# A nanobody against a ubiquitin-like domain from Rotaria

The starting design is a 126-residue nanobody, modelled against a ubiquitin-like domain-containing protein from Rotaria. All structures and binding outcomes here come from computation, and none has been measured.

Target sequence: MRDFLQKKNMNDDVYRYHMKVQIEYASDIHQIIIMSHQSICVRDLQMKLYELFSVPPNGQRLVYKGIDLHCYPNATLESLSFKNNSLIRFVGVRFQEYR

Starting nanobody: QVQLVESGGGLVQAGGSLRLSCAVSGRTSSNDAMGWFRQAPGKEREFVATIIWSIGITLYADSVKGRFTISRDTAKNMVFLQMNSLKIEDTALYYCAVAPSSPIISVDSVGSYKYWGQGTQVTVSS

Folding the sequences together gives this model.
Amino acid sequence: MRDFLQKKNMNDDVYRYHMKVQIEYASDIHQIIIMSHQSICVRDLQMKLYELFSVPPNGQRLVYKGIDLHCYPNATLESLSFKNNSLIRFVGVRFQEYR
Amino acid sequence: QVQLVESGGGLVQAGGSLRLSCAVSGRTSSNDAMGWFRQAPGKEREFVATIIWSIGITLYADSVKGRFTISRDTAKNMVFLQMNSLKIEDTALYYCAVAPSSPIISVDSVGSYKYWGQGTQVTVSS
Repeated sequence: MRDFLQKKNMNDDVYRYHMKVQIEYASDIHQIIIMSHQSICVRDLQMKLYELFSVPPNGQRLVYKGIDLHCYPNATLESLSFKNNSLIRFVGVRFQEYR
Repeated sequence: QVQLVESGGGLVQAGGSLRLSCAVSGRTSSNDAMGWFRQAPGKEREFVATIIWSIGITLYADSVKGRFTISRDTAKNMVFLQMNSLKIEDTALYYCAVAPSSPIISVDSVGSYKYWGQGTQVTVSS
């Protein structure tokens, strides 16, 4: 009986946006999972990387398939054709030590 | 508040199998990540496996891929780690952990996990 109510789209996973993304930073690969009802833009990813690695967004150099993601903070990951297991290279933190 | 209790550790010969269990109480969000980590003496805590509670997506460390399987029983609030083909280098204290849900989560980072169990020892002998 409870299963009948759940079939009425109350738990429809169509609203889940989920993807595994890999971040290469300092010779390590870090696994990121994105799960959201909303589009995720590059800036959202940059804020998470700031939390993880203490590099503010303006100091982040992120490369994906030859594209400098940090130049497009408002682009959605969907618009950049991100797919499951996409690898992003996180480069260039040494030049951000100047404050 | 979330409490985690691991069990199932022990002594096993190389090539053997063990199954770890983690009882979760205090219930978390459906999109929480449930992870297993391990720490060998003199080493930092390292990622082993994670499962997203609601949708069952799994990730594994390369060192355990193909040998270990993470699973969950949502009705009983339990997480399991089936460890097959055990090696001496799998010897460690194994921790169950929970990372609260977030639109973007680093599942292999210790810092993502807010709640930790006390650990269960796994010792693999030759």

Residues are numbered sequentially along each chain, without an antibody numbering scheme. The binder's CDR3 runs alongside a target strand, with Pro103, Ile105 and Val107 making backbone hydrogen bonds to Met35, Ile33 and Gln31, respectively. Binder Ile104 and Ser106 reach the neighboring target helix, while CDR2 covers the sheet around target His18, Lys20, Ile33 and Met35.

## The strand edge and its flanking loops

With N31E+D108Y applied, predicted binding is reduced relative to the start. Binder Asn31 originally rests on target Met35, and Asp108 lies against target His30 and Gln31, hydrogen-bonding to the latter's backbone. The variant cannot be placed reliably, so neither the new charge nor the bulky ring can be singled out.

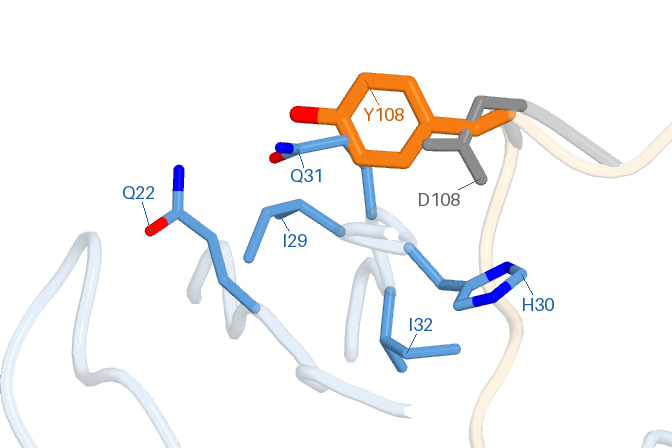
D108Y, overlaid on the earlier pose near target Ile29, His30 and Gln31, with the old side chain gray, the new one orange and target residues blue. These views use one predicted model apiece and draw its polar contacts as dashes; the text counts only contacts that most of the models share.

S54G produces tighter predicted binding than the start and becomes the current lead. Neither serine nor glycine makes a steady target contact here, so contacts do not explain the gain. Glycine may let CDR2 turn more comfortably.

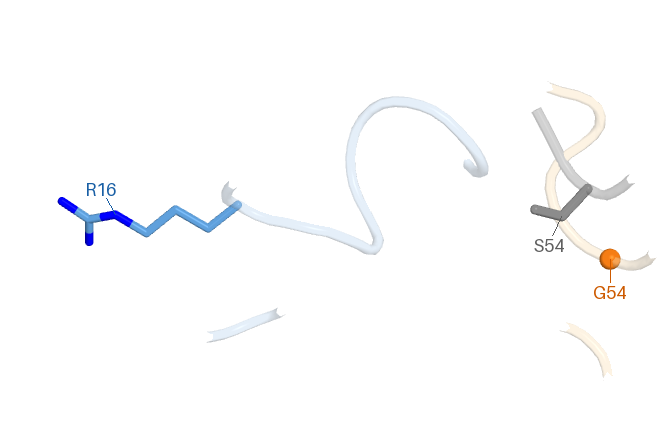
S54G, shown with target Arg16.

Benchmarked against the current lead, S102K ranks lower for predicted binding. Serine only grazes target Met35, and lysine does little more, brushing Tyr15 and Met35. Binder Ile104 also loses its packing on target Asp44, suggesting that the long, charged side chain disturbs its neighbors.

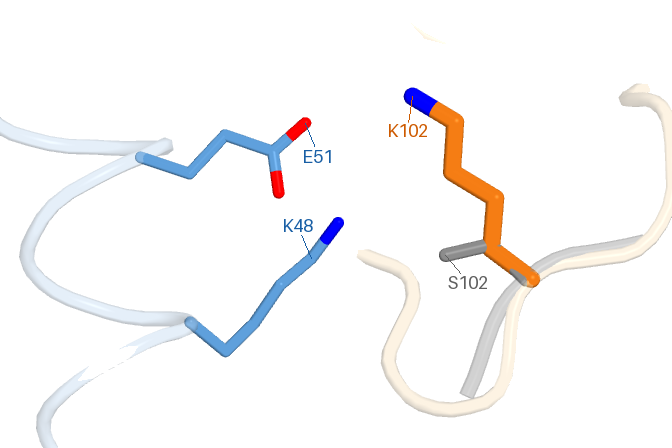
S102K near target Lys48 and Glu51, with the old binder overlaid on the new pose.

## CDR2 and the contacts along CDR3

For G54R+S106R, the model indicates greatly impaired binding. In the current lead, Gly54 has no steady partner and Ser106 sits against target Leu52. No dependable pose emerges for the variant. Arginine may be too large and charged beside that leucine, but either substitution could be responsible.

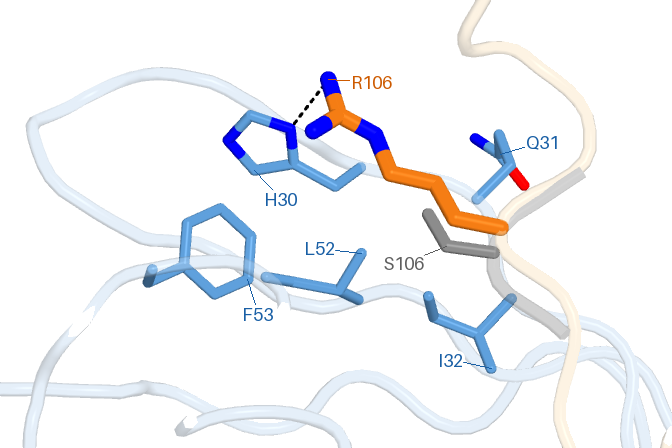
S106R, shown with target His30, Ile32, Leu52 and Phe53.

G54H+I104V renders the binder a weaker predicted partner. Ile104 nestles among target Ile34, Ile40, Asp44 and Lys48, and its backbone hydrogen-bonds to Lys48. The shorter valine might underfill this pocket, although the uncertain pose and the accompanying histidine leave the cause open.

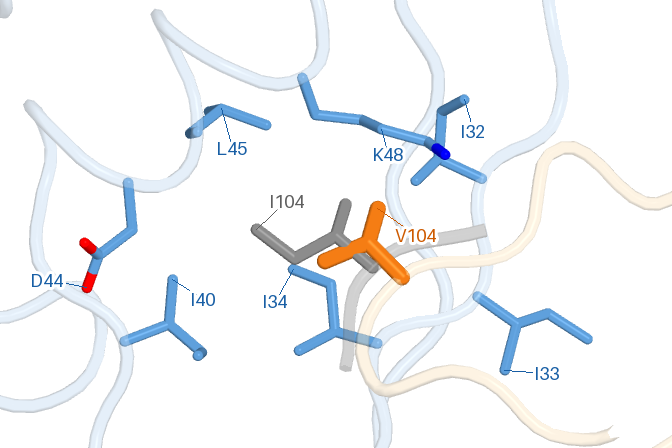
I104V, shown with target Ile34, Ile40, Asp44, Leu45 and Lys48.

With I57T+D108N applied, modelled binding is enhanced, and the pair joins the current lead. Ile57 rests on target His18, whereas threonine only skims His18, Lys20 and Ile33. Asn108 keeps aspartate's contacts and adds a hydrogen bond to the backbone of target Ile29. An amide can donate to a backbone carbonyl, which a charged carboxylate cannot. That is a plausible source of the gain, though the substitutions are not tested separately.

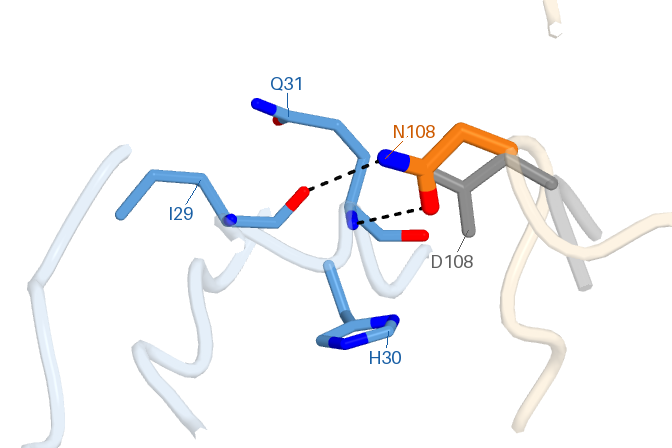
D108N, shown with target Ile29, His30 and Gln31.

P103V produces looser predicted binding than the current lead. Valine preserves proline's backbone hydrogen bond with target Met35, so that contact does not account for the loss. Proline's ring restricts the backbone and may hold CDR3 in a shape suited to the strand.

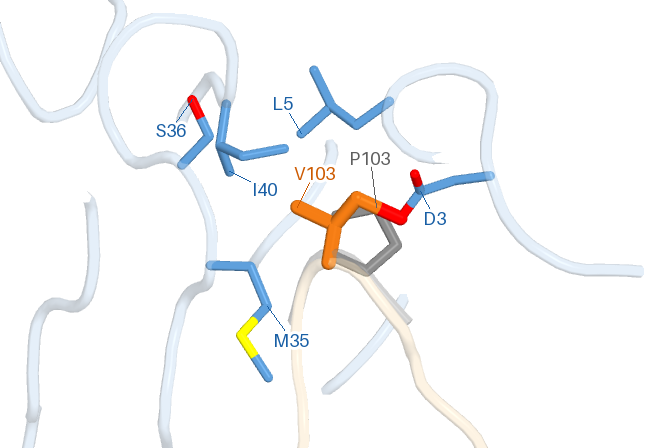
P103V, shown with target Met35, Ser36 and Ile40.

Set against the current lead, G54Q+N108H ranks far lower for predicted binding. In this lead, the Gly54 backbone hydrogen-bonds to target Asn11, while Asn108 bonds to the backbone at target Ile29 and Gln31. Both sites receive larger side chains that might upset these bonds, but the variant's placement is too doubtful to tell.

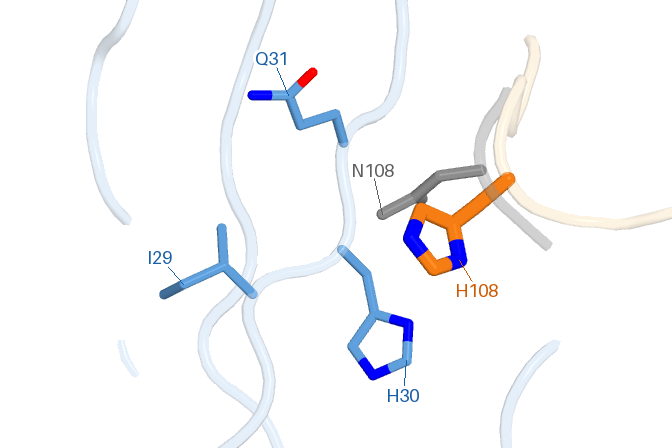
N108H, shown with target Ile29, His30 and Gln31.

For P103M, the model points to impaired binding. Methionine keeps the backbone bond with target Met35 and adds packing on Ser36 and Ile40. As with valine, losing proline's rigidity may be the cost, and the extra contact evidently does not repay it.

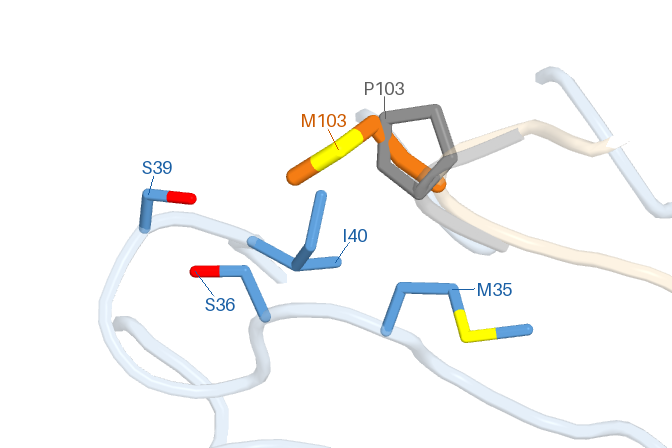
P103M, shown with target Met35, Ser36, Ser39 and Ile40.

G54T+I104F makes the binder much less potent in the prediction. Thr54 loses glycine's bond to target Asn11 and just brushes Asn9. Phe104 occupies isoleucine's pocket but lacks its backbone bond to target Lys48. The pose shifts, and binder Ser102 gains a backbone bond to target Tyr15. The aromatic ring may be displacing the loop, though threonine could contribute too.

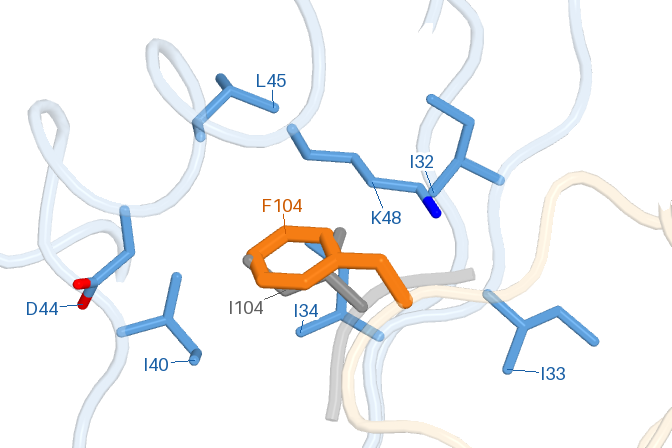
I104F, shown with target Ile34, Ile40, Asp44 and Lys48.

With W53S+S109T applied, predicted binding is greatly enhanced, and both substitutions enter the current lead. Neither tryptophan nor serine at 53 steadily touches the target. Ser109 only grazes target His30 and Leu52, whereas Thr109 hydrogen-bonds to His30; meanwhile, binder Ser106 loses its packing on Leu52. Threonine's methyl group may help orient its hydroxyl, but removing the bulky tryptophan could also help indirectly.

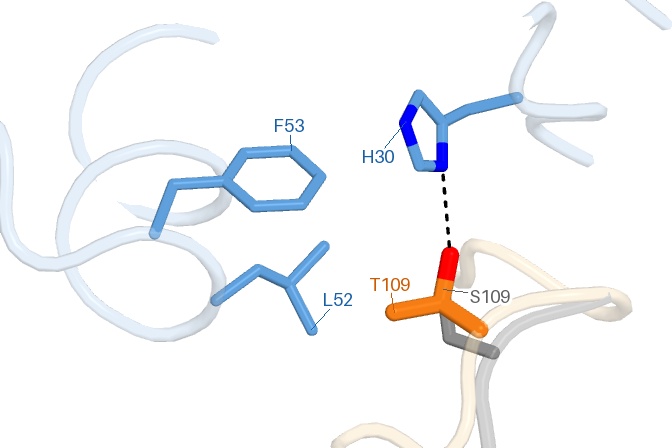
S109T, shown with target His30, Leu52 and Phe53.

## Around target Met35 and the helix

P103M, tried on this updated lead, again produces looser predicted binding. It retains the backbone bond with target Met35 and reaches Ser36 and Ile40 as before. The preference for proline thus holds in both backgrounds.

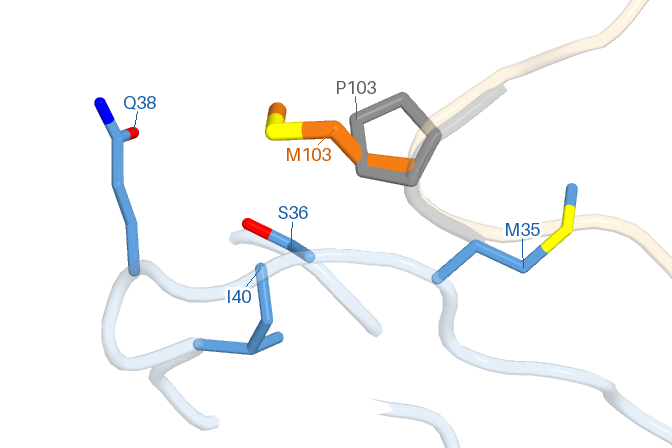
P103M, shown with target Met35, Ser36, Gln38 and Ile40.

Compared with the current lead, S30D+I105K ranks far lower for modelled binding. Ser30 has no steady target contact, but Ile105 both pairs with and packs against target Ile33. The model finds no convincing arrangement for the variant. Placing a charge on this hydrophobic surface seems the likelier problem, although lysine is not tested alone.

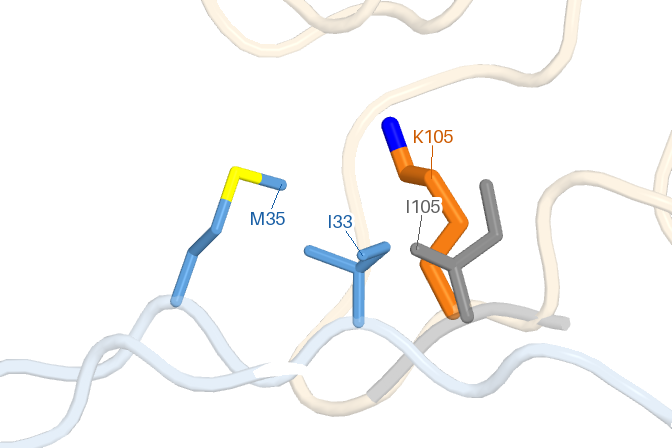
I105K, overlaid on the earlier pose beside target Ile33 and Met35.

For I55V+S102G, the model reports improved binding, making this the current lead. Val55 keeps isoleucine's contacts with target Tyr15, His18 and Met35. Gly102 still brushes Met35 but loses serine's faint touch on Lys48. Binder Ile105 moves its packing from target Ile33 to Met35, and Leu59 leaves target Lys20. The smaller residues may let the loops settle differently, but the contacts offer no clear explanation.

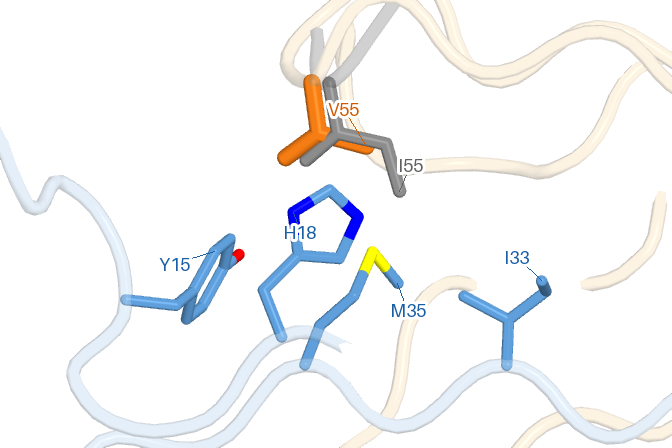
I55V, shown with target Tyr15, His18, Ile33 and Met35.

P103T+S112D leaves the binder less potent in the prediction. Thr103 keeps the bond with target Met35 and adds packing on Ile40. Where Ser112 only skims target Leu52, aspartate packs against it and forms a salt bridge with Lys48, but also approaches the like-charged Glu51. Binder Leu59 regains target Lys20, while Ile104 loses Leu45 and Thr109 loses Phe53. Repulsion, lost packing or the missing proline could each offset the salt bridge.

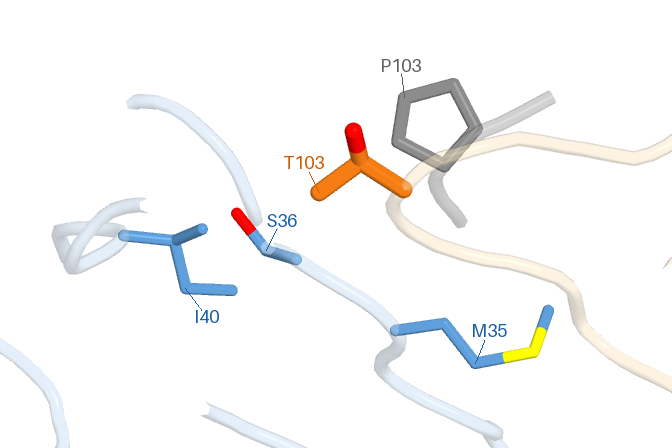
P103T, shown with target Met35, Ser36 and Ile40.

With P103F+N108T applied, binding is expected to be greatly reduced. Phe103 retains the Met35 bond and touches target Ser36. Thr108 keeps asparagine's contacts with target Gln31 but loses the Ile29 bond and His30 packing, perhaps because it is too short. Binder Leu59 gains contact with target Lys20 and Ile33, apparently too little to make up for the changes in CDR3.

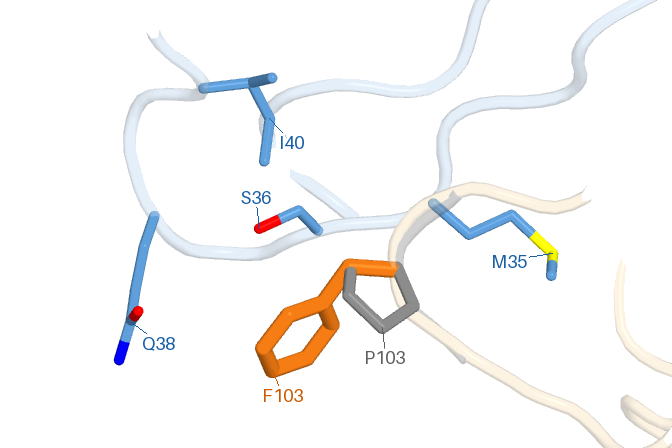
P103F, shown with target Met35, Ser36, Gln38 and Ile40.

## What this target wants

The best design carries W53S+S54G+I55V+I57T+S102G+D108N+S109T. Its predicted binding is far better than the start's, and its interface is modelled with confidence.

Final nanobody: QVQLVESGGGLVQAGGSLRLSCAVSGRTSSNDAMGWFRQAPGKEREFVATIISGVGTTLYADSVKGRFTISRDTAKNMVFLQMNSLKIEDTALYYCAVAPSGPIISVNTVGSYKYWGQGTQVTVSS

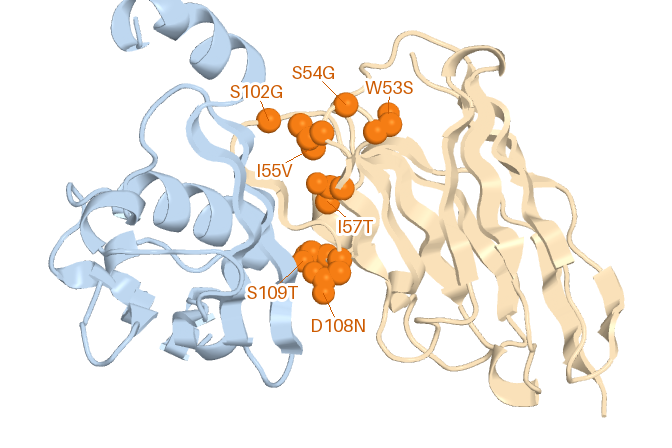
The final complex, with the target pale blue, the binder pale orange and side chains that differ from the start as orange spheres.

The predictions favor a CDR3 whose backbone pairs with target Gln31, Ile33 and Met35. Binder position 103 prefers proline, even over residues that touch more of the target. The best design keeps medium-sized hydrophobic side chains nearby: Ile104 against target Ile40, Asp44, Leu45 and Lys48, Ile105 on Met35, and Val107 on Gln31 and Ile33.

Beyond these, neutral hydrogen-bonding groups appear to suit the site. Binder Asn108 reaches the backbone of target Ile29 and Gln31, while Thr109 bonds to His30 and packs on Phe53.

In CDR2, the predictions favor small residues at 53 and 54. Binder Ile52 and Val55 provide hydrophobic cover around target Met35, and Thr57 hydrogen-bonds to His18. From CDR1, Asn31 bonds to target Tyr15.

The clearest things to avoid are replacing Pro103 and putting lysine at 102. On the weaker evidence of paired substitutions, the predictions also disfavor larger residues at 54, resizing Ile104, positive charge at 105 or 106, rings or threonine at 108, and aspartate at 112.